# Side-chain changes in a minibinder against a polymerase beta nucleotidyltransferase domain

A surface that mixes acidic side chains with exposed greasy ones poses a chemical problem: a binder must cover the nonpolar groups without stranding the charges. The target here, a polymerase beta nucleotidyltransferase domain-containing protein from a Spirochaetota bacterium, presented such a surface. All structures and outcomes below were computed, and none was measured.

Target sequence: MKRLTPYEETVIRSFIEYFSSFSMIGSIVLYGSRSKGISNEYSDVDIAVVVDKVSHVKDIEKKIEEWNISKSPEILIHFLVINEDGLHKTEIGREILKGDILWSKQHRVQTTSST

Starting binder sequence: NEQERLIDLIFDRYRRRLRALRREMRALRREMAKNRGDPEAMARFQAEYEAVRTEYRELQAELLREIQAIL

Structure prediction before any mutation:
Amino acid sequence: MKRLTPYEETVIRSFIEYFSSFSMIGSIVLYGSRSKGISNEYSDVDIAVVVDKVSHVKDIEKKIEEWNISKSPEILIHFLVINEDGLHKTEIGREILKGDILWSKQHRVQTTSST
Amino acid sequence: NEQERLIDLIFDRYRRRLRALRREMRALRREMAKNRGDPEAMARFQAEYEAVRTEYRELQAELLREIQAIL
């Protein structure tokens, strides 16, 4: 699927490899026009990083900024850090939920049981 | 620790300008998206984009050299 260029895929893979080691990050999601298949090569690349608690949002935002600065000036990826609560209670969260999950924690346990 | 503090200070010196350049690059990419069918506008926006990208890369390289020097 031609939603991302090979360079963009390489950069995003490197991002995922680094940030997937952070315990508070639950998923990394491609959303926006690239996820909807209505983009061109000049469109923004929108990546959401879903964290478990609002208290981790600022820390992860700082880490992402430092990663962007240290790795490539050609990363024109728009990163949004959002907690699980914001994911389910906001319009942008609903858009992210329709996006393409690029990475998620394995073994995520549902807390709702059927009896 | 002292090394972490020094690295933070180095990032702080460059952060504002690098953010501004990144914002400018994104704005120029959006202008290019709007003007895909206009070769003269595209040429102007592409030239502006490359100039901003060059300044960004130069500042990034300077920042990374300063960080390496204290490691």

The 71-residue binder laid two helices across the target's Lys62–Ser70 helical segment, its Ser72–Ile77 loop and a loop around Tyr42. Each design was made from, and compared with, the best so far, termed the reference.

## Ala33→Arg

The predicted result of Ala33→Arg was poorer binding. Ala33, in the binder's first helix, had rested against target Tyr42, whereas the variant could not be placed reliably on the target. A long, charged side chain may not have fitted so close to the ring.

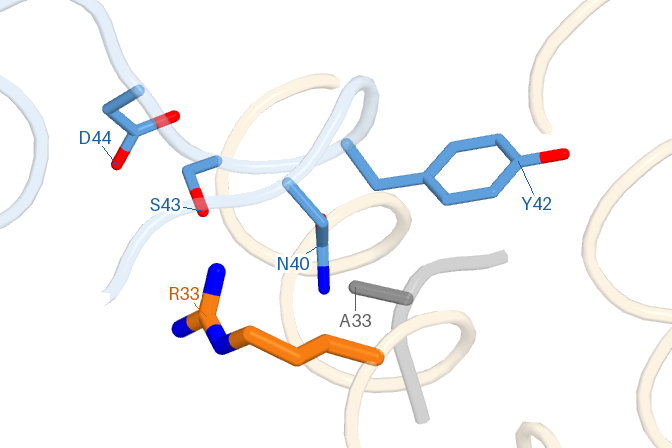
Ala33→Arg beside target Asn40, Tyr42, Ser43 and Asp44, with the old side chain in gray, the new one in orange and target residues in blue. Only one of the repeated predictions is pictured each time, with dashes for its possible hydrogen bonds; the text counts only contacts that most of the models share.

## Arg26→His/Gln60→Arg

Compared with the reference, Arg26→His/Gln60→Arg produced much tighter predicted binding. In the first helix, His26 kept the arginine's contacts with target Leu76 and His78 and added Ile77. In the second, Arg60 still lay against target Ile69 but traded a hydrogen bond to its backbone for one to Ser72. A compact ring may have suited the partly nonpolar patch, and a long hydrogen-bond donor the end of the target helix, but their contributions were not separated. This design became the reference.

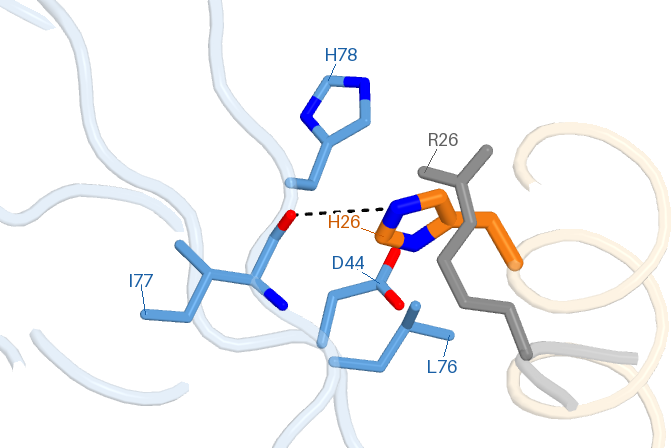
Arg26→His with target Asp44, Leu76, Ile77 and His78.

## Arg36→Trp/Met42→Arg

Arg36→Trp/Met42→Arg was predicted to be about equivalent to the reference. In the binder's loop, Trp36 gave up a salt bridge to target Glu41, kept contact with Asn40 and reached Tyr42. Arg42, in the second helix, touched that tyrosine as methionine had. New packing may have offset the lost charge pair, and the reference was retained.

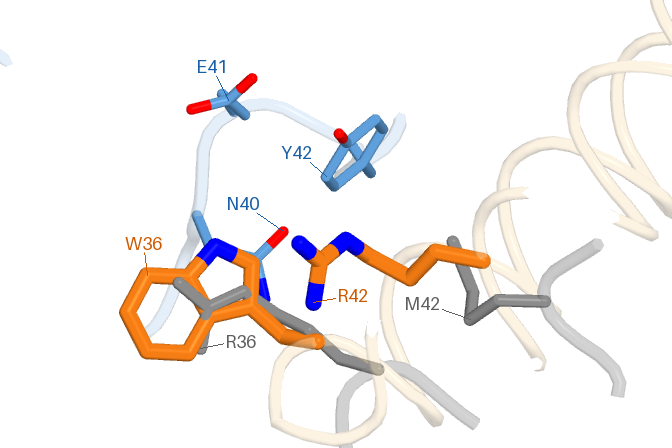
Arg36→Trp/Met42→Arg with target Asn40, Glu41 and Tyr42.

## Gln46→Leu

With Gln46→Leu, the modelled complex seemed more loosely bound. Gln46, in the second helix, had only grazed target Tyr42, and leucine made no lasting contact. So small a difference in contacts did not readily explain the decline.

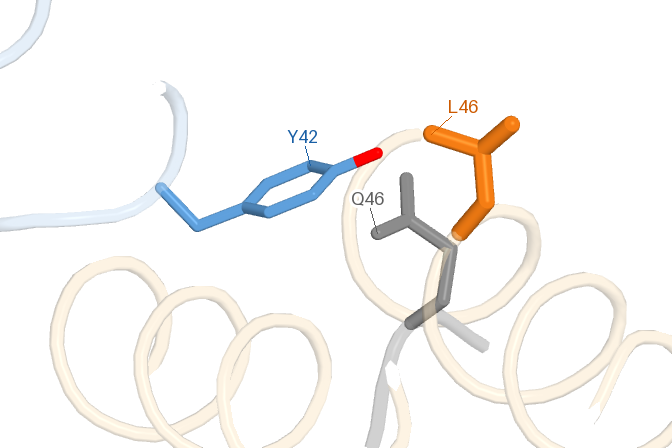
Gln46→Leu with target Tyr42.

## Arg15→Gln/Met32→Ala

The net effect of Arg15→Gln/Met32→Ala was poorer predicted binding. Both positions lay in the first helix. Arg15 had formed a salt bridge with target Glu65, despite the nearby positive charge of Lys62, while neutral Gln15 hardly reached the glutamate. Ala32 still touched target Tyr42. The lost charge pair was a plausible cause, although the smaller residue at 32 may also have mattered.

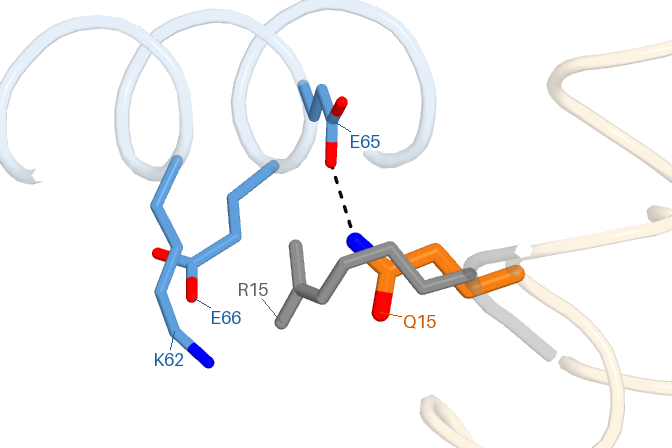
Arg15→Gln with target Lys62, Glu65 and Glu66.

## Arg36→Pro/Tyr49→Val

Relative to the reference, Arg36→Pro/Tyr49→Val gave much looser predicted binding, with no dependable placement on the target. Arg36 had contacted target Asn40 and paired with Glu41, while Tyr49, in the second helix, had brushed Leu76. Proline restricts the backbone and valine favors helices poorly, so either could have disturbed the binder's shape.

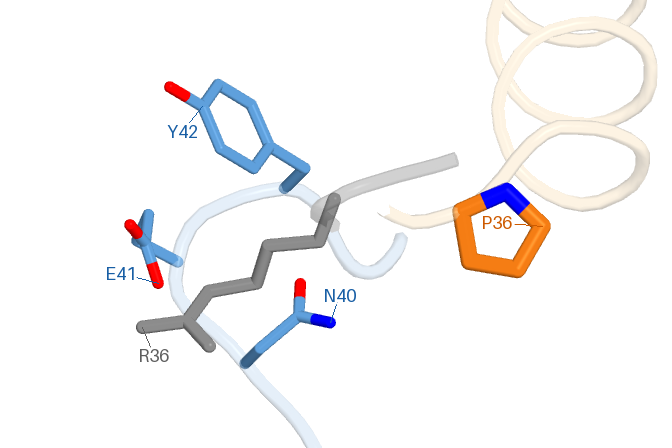
Arg36→Pro, with the variant laid onto the earlier design's pose, beside target Asn40, Glu41 and Tyr42.

## Met25→Leu

Set against the reference, Met25→Leu was about equal in predicted strength. Both side chains reached from the first helix to target Leu76, suggesting that either medium-sized nonpolar residue could cover it. Methionine was kept.

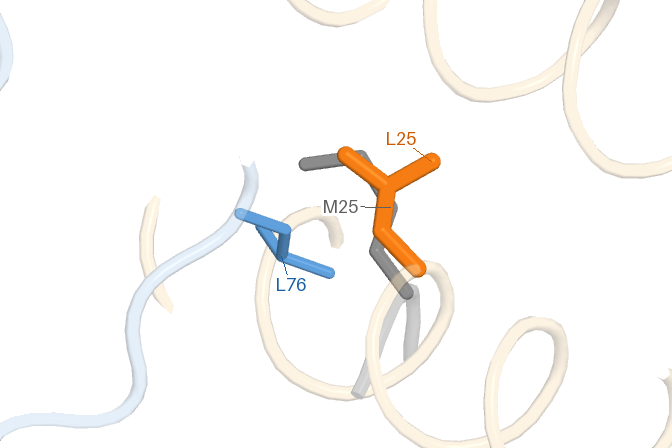
Met25→Leu with target Leu76.

## Arg60→Lys

With Arg60→Lys, the modelled complex seemed just as tightly bound. Lysine preserved the contact with target Ile69 and the hydrogen bond to Ser72, though it packed less against the serine. Another long, positive donor evidently served in this setting, and arginine was kept.

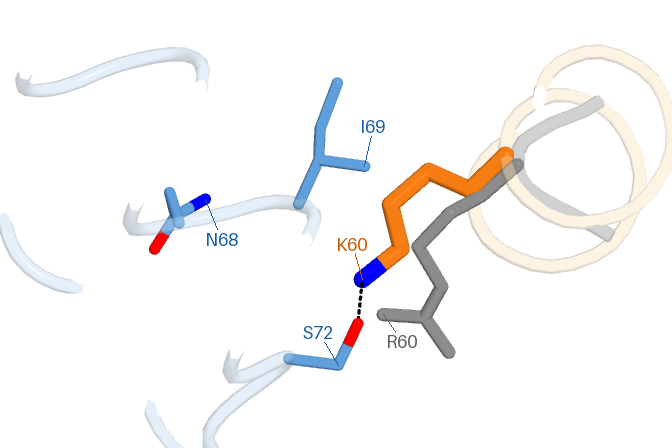
Arg60→Lys with target Asn68, Ile69 and Ser72.

## Ile10→Val/Leu18→Phe

The outcome of Ile10→Val/Leu18→Phe was improved predicted binding. Within the first helix, neither residue at position 10 made lasting target contact, while Phe18 lay against target Ile69 as leucine had. Binder Arg60 also moved its hydrogen bond from target Ser72 to the Ser70 backbone. The larger ring may have covered Ile69 better, but an indirect effect of valine was not excluded. Both changes entered the reference.

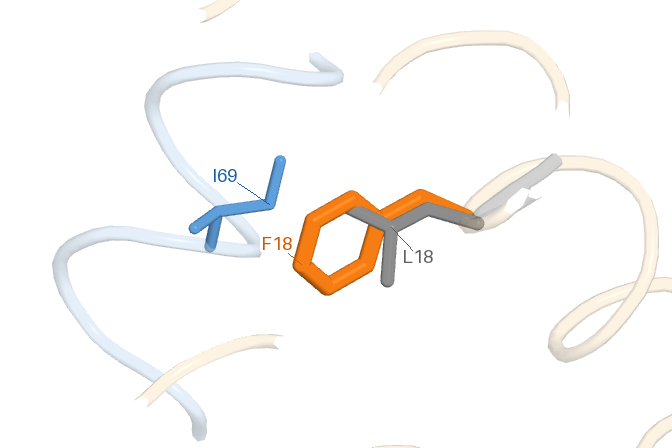
Leu18→Phe with target Ile69.

## Phe18→His/Arg36→His

Compared with the reference, Phe18→His/Arg36→His produced roughly equivalent predicted binding. His18 remained on target Ile69 and also touched Glu65, while His36 kept Tyr42 but lost Asn40. Binder Arg15 lost a salt bridge to target Glu66. The imidazole rings apparently preserved enough packing, but the pair offered no advantage and was not adopted.

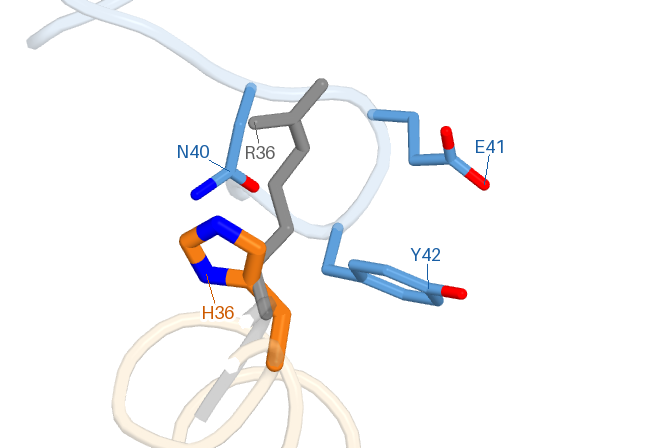
Arg36→His with target Asn40, Glu41 and Tyr42.

## Arg19→Tyr

Arg19→Tyr was predicted to bind more weakly than the reference. Arg19, in the first helix, had lain against target Glu65 and formed a salt bridge with it, whereas tyrosine found no stable partner. This isolated change suggested that the acidic patch needed an opposing charge more than a large ring.

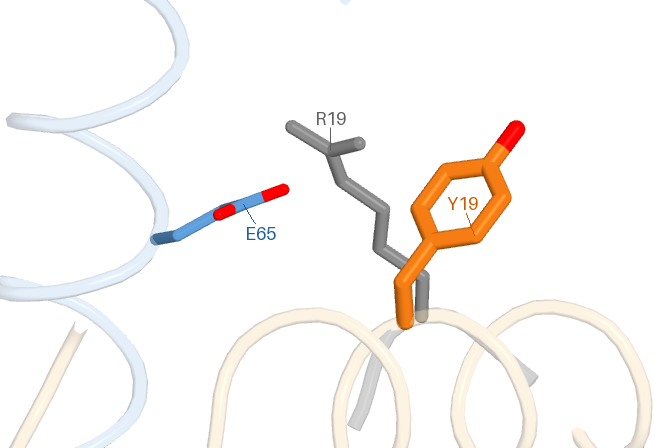
Arg19→Tyr with target Glu65.

## Arg15→Ser/Arg60→Met

With Arg15→Ser/Arg60→Met, the modelled complex seemed far more loosely bound. Ser15 offered a hydrogen bond to target Glu65 in place of salt bridges to Glu65 and Glu66. Met60 touched target Ile69 but could not donate arginine's hydrogen bonds to the Ile69 and Ser70 backbone. Binder Arg19 also lost its salt bridge. New pairings of binder Asp12 with target Lys62, and binder Arg22 with target Glu65, evidently did not compensate.

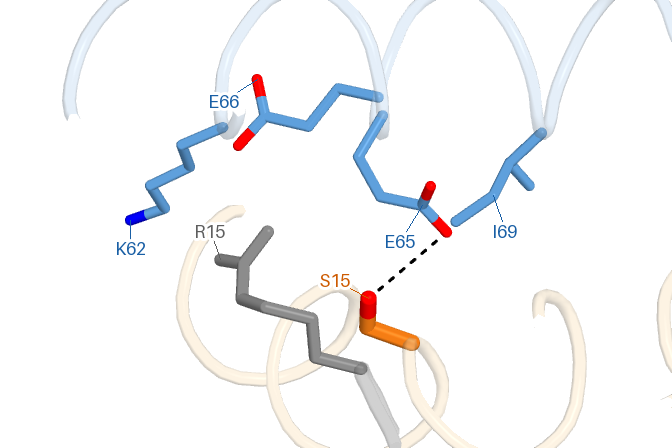
Arg15→Ser with target Lys62, Glu65, Glu66 and Ile69.

## Arg36→Met/Arg60→Lys

Overall, Arg36→Met/Arg60→Lys gave poorer predicted binding. Met36 kept the contacts with target Asn40 and Tyr42. Lys60 hydrogen-bonded to the target backbone at Ile69, Ser70 and Ser72 but no longer packed against Ile69, and binder Arg15 lost its pairing with target Glu66. Lysine had been tolerated alone in an earlier reference, so the cost could have come from methionine, the combination or the altered background.

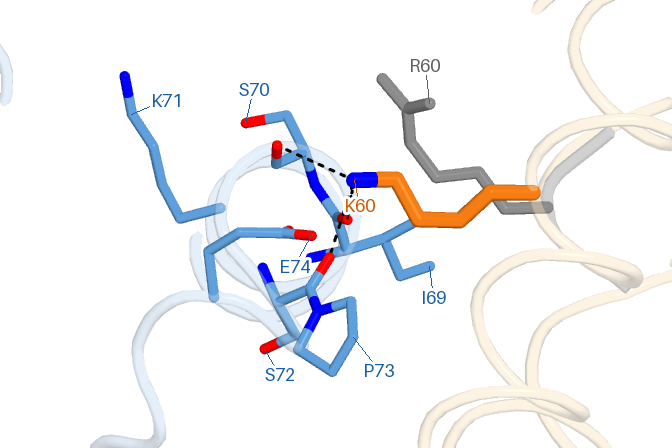
Arg60→Lys with target Ile69, Ser70, Lys71, Ser72, Pro73 and Glu74.

## Arg22→Phe

Relative to the reference, Arg22→Phe produced tighter predicted binding. Arg22, in the first helix, had donated a hydrogen bond to the backbone of target Ile77. Phenylalanine instead packed against both Ile69 and Leu76, and binder Tyr56 gained a hydrogen bond to target Ser72. Bridging these nonpolar side chains was probably worth more than the lost polar contact. This design became the reference.

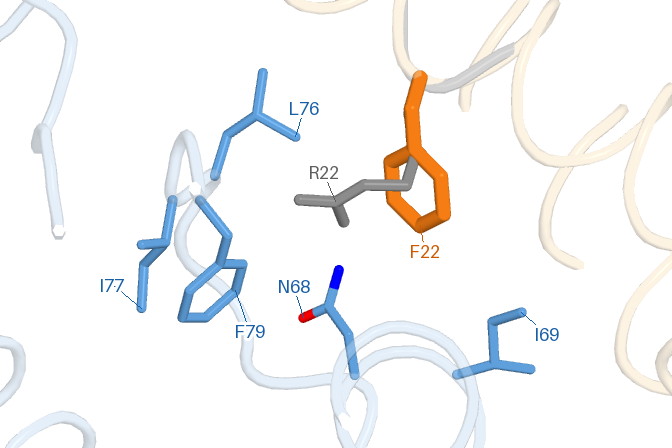
Arg22→Phe with target Asn68, Ile69, Leu76, Ile77 and Phe79.

## Phe11→Lys/Arg36→Asn

Against the reference, Phe11→Lys/Arg36→Asn was much weaker in the predictions. Phe11, in the first helix, had covered target Glu66 and Ile69, but lysine made no persistent contact despite the nearby acid. The shorter Asn36 only skimmed target Asn40 and Tyr42. The binder also shifted, perhaps because packing was lost at both ends of the interface.

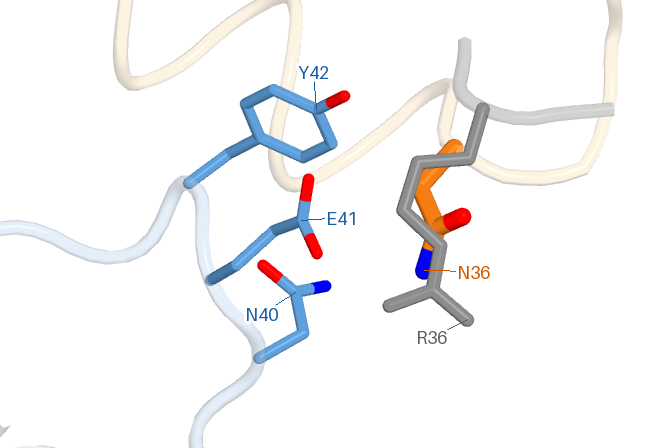
Arg36→Asn with target Asn40, Glu41 and Tyr42.

## Asp12→Tyr

With Asp12→Tyr, the modelled complex seemed far more loosely bound. Asp12, in the first helix, had only just reached target Lys62, and tyrosine made no steady contact. Binder Arg15 lost its packing against Lys62, while binder Arg57 gained a salt bridge to target Glu74. The aspartate may have eased repulsion between Arg15 and Lys62, but the contacts did not account for so large an effect.

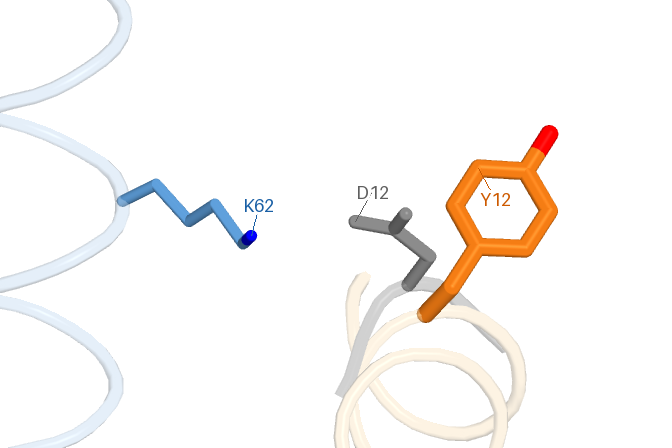
Asp12→Tyr with target Lys62.

## Phe11→Val/Ala33→Thr

The predicted result of Phe11→Val/Ala33→Thr was much poorer binding. Val11 lost target Ile69 and scarcely reached Glu66. Thr33 replaced packing on target Tyr42 with a hydrogen bond to its backbone. Binder Phe22 also lost target Ile69, and binder Arg36 lost target Asn40 and Tyr42. Too little bulk at 11, too much at 33, or both could have been responsible.

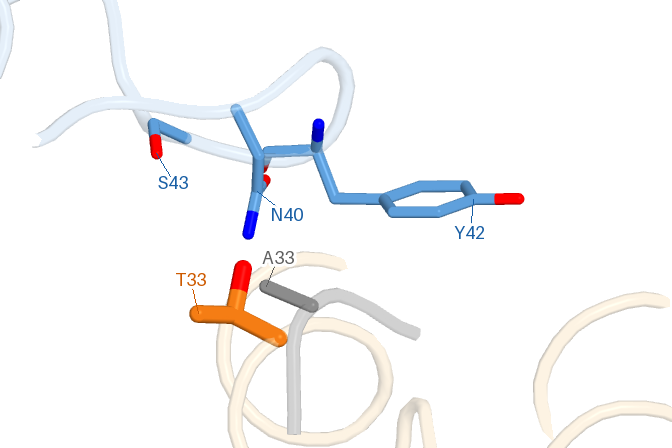
Ala33→Thr with target Asn40, Tyr42 and Ser43.

## Gln46→Arg/Arg60→Gln

Compared with the reference, Gln46→Arg/Arg60→Gln produced much looser predicted binding. Arg46 formed a hydrogen bond to target Tyr42 where glutamine had made no lasting contact. Gln60 bonded to the target backbone at Ile69 and Lys71 but lost Ser70 and the packing against Ser72, and binder Tyr56 lost its bond to that serine. The shorter, neutral residue at 60 may have fitted less well, although Arg46 could have shared the cost.

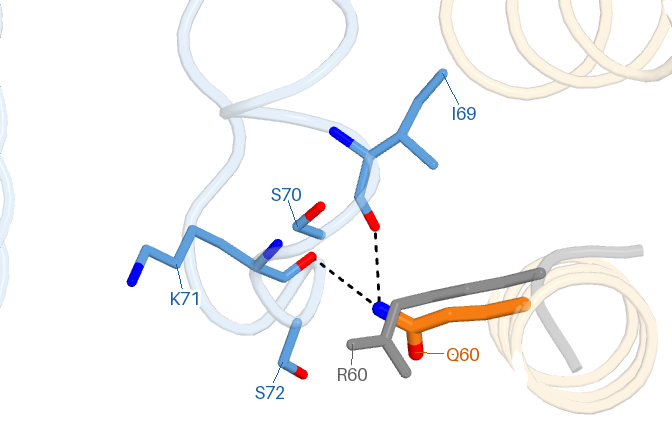
Arg60→Gln with target Ile69, Ser70, Lys71 and Ser72.

## The best design and what the predictions favored

The best design carried Ile10→Val/Leu18→Phe/Arg22→Phe/Arg26→His/Gln60→Arg. It was predicted to bind far better than the starting design, with a confidently modelled interface.

Final binder sequence: NEQERLIDLVFDRYRRRFRALFREMHALRREMAKNRGDPEAMARFQAEYEAVRTEYRELRAELLREIQAIL

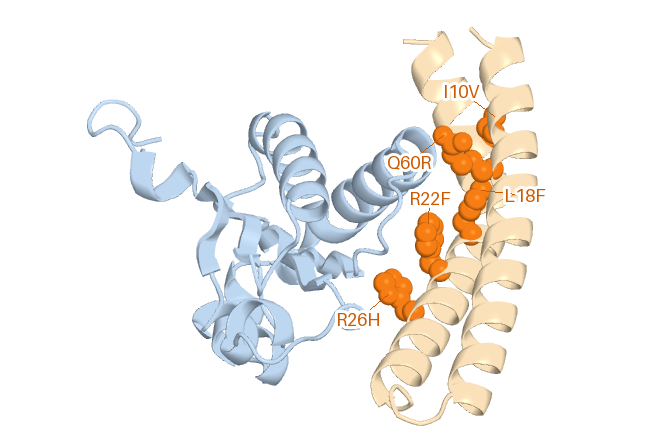
The final complex, with the target in pale blue, the binder in pale orange and side chains that differ from the start as orange spheres.

The predictions favored ring-bearing side chains over target Ile69 and Leu76, supplied by binder Phe11, Phe18, Phe22 and His26. Of these, only Phe22 was tested alone. Methionine or leucine served at binder position 25.

Around this core, they favored positive charge at binder positions 15 and 19, facing target Glu65, and retention of binder Asp12 near target Lys62. Position 60 suited a long, positive donor directed at the target's Ile69–Ser72 stretch, with arginine the most dependable. Beside target Tyr42, they favored a small residue at binder position 33 and glutamine at 46, while position 36 accepted arginine or, in paired changes, tryptophan or histidine.

The changes to avoid, on these predictions, were enlarging Ala33, removing the Phe11 ring, neutralizing Arg15, Arg19 or Arg60, and placing proline at 36, although several were seen only in pairs. Added nonpolar surface was favored where it met nonpolar target side chains, and disfavored at binder positions 12, 19 and 46, where it found no partner.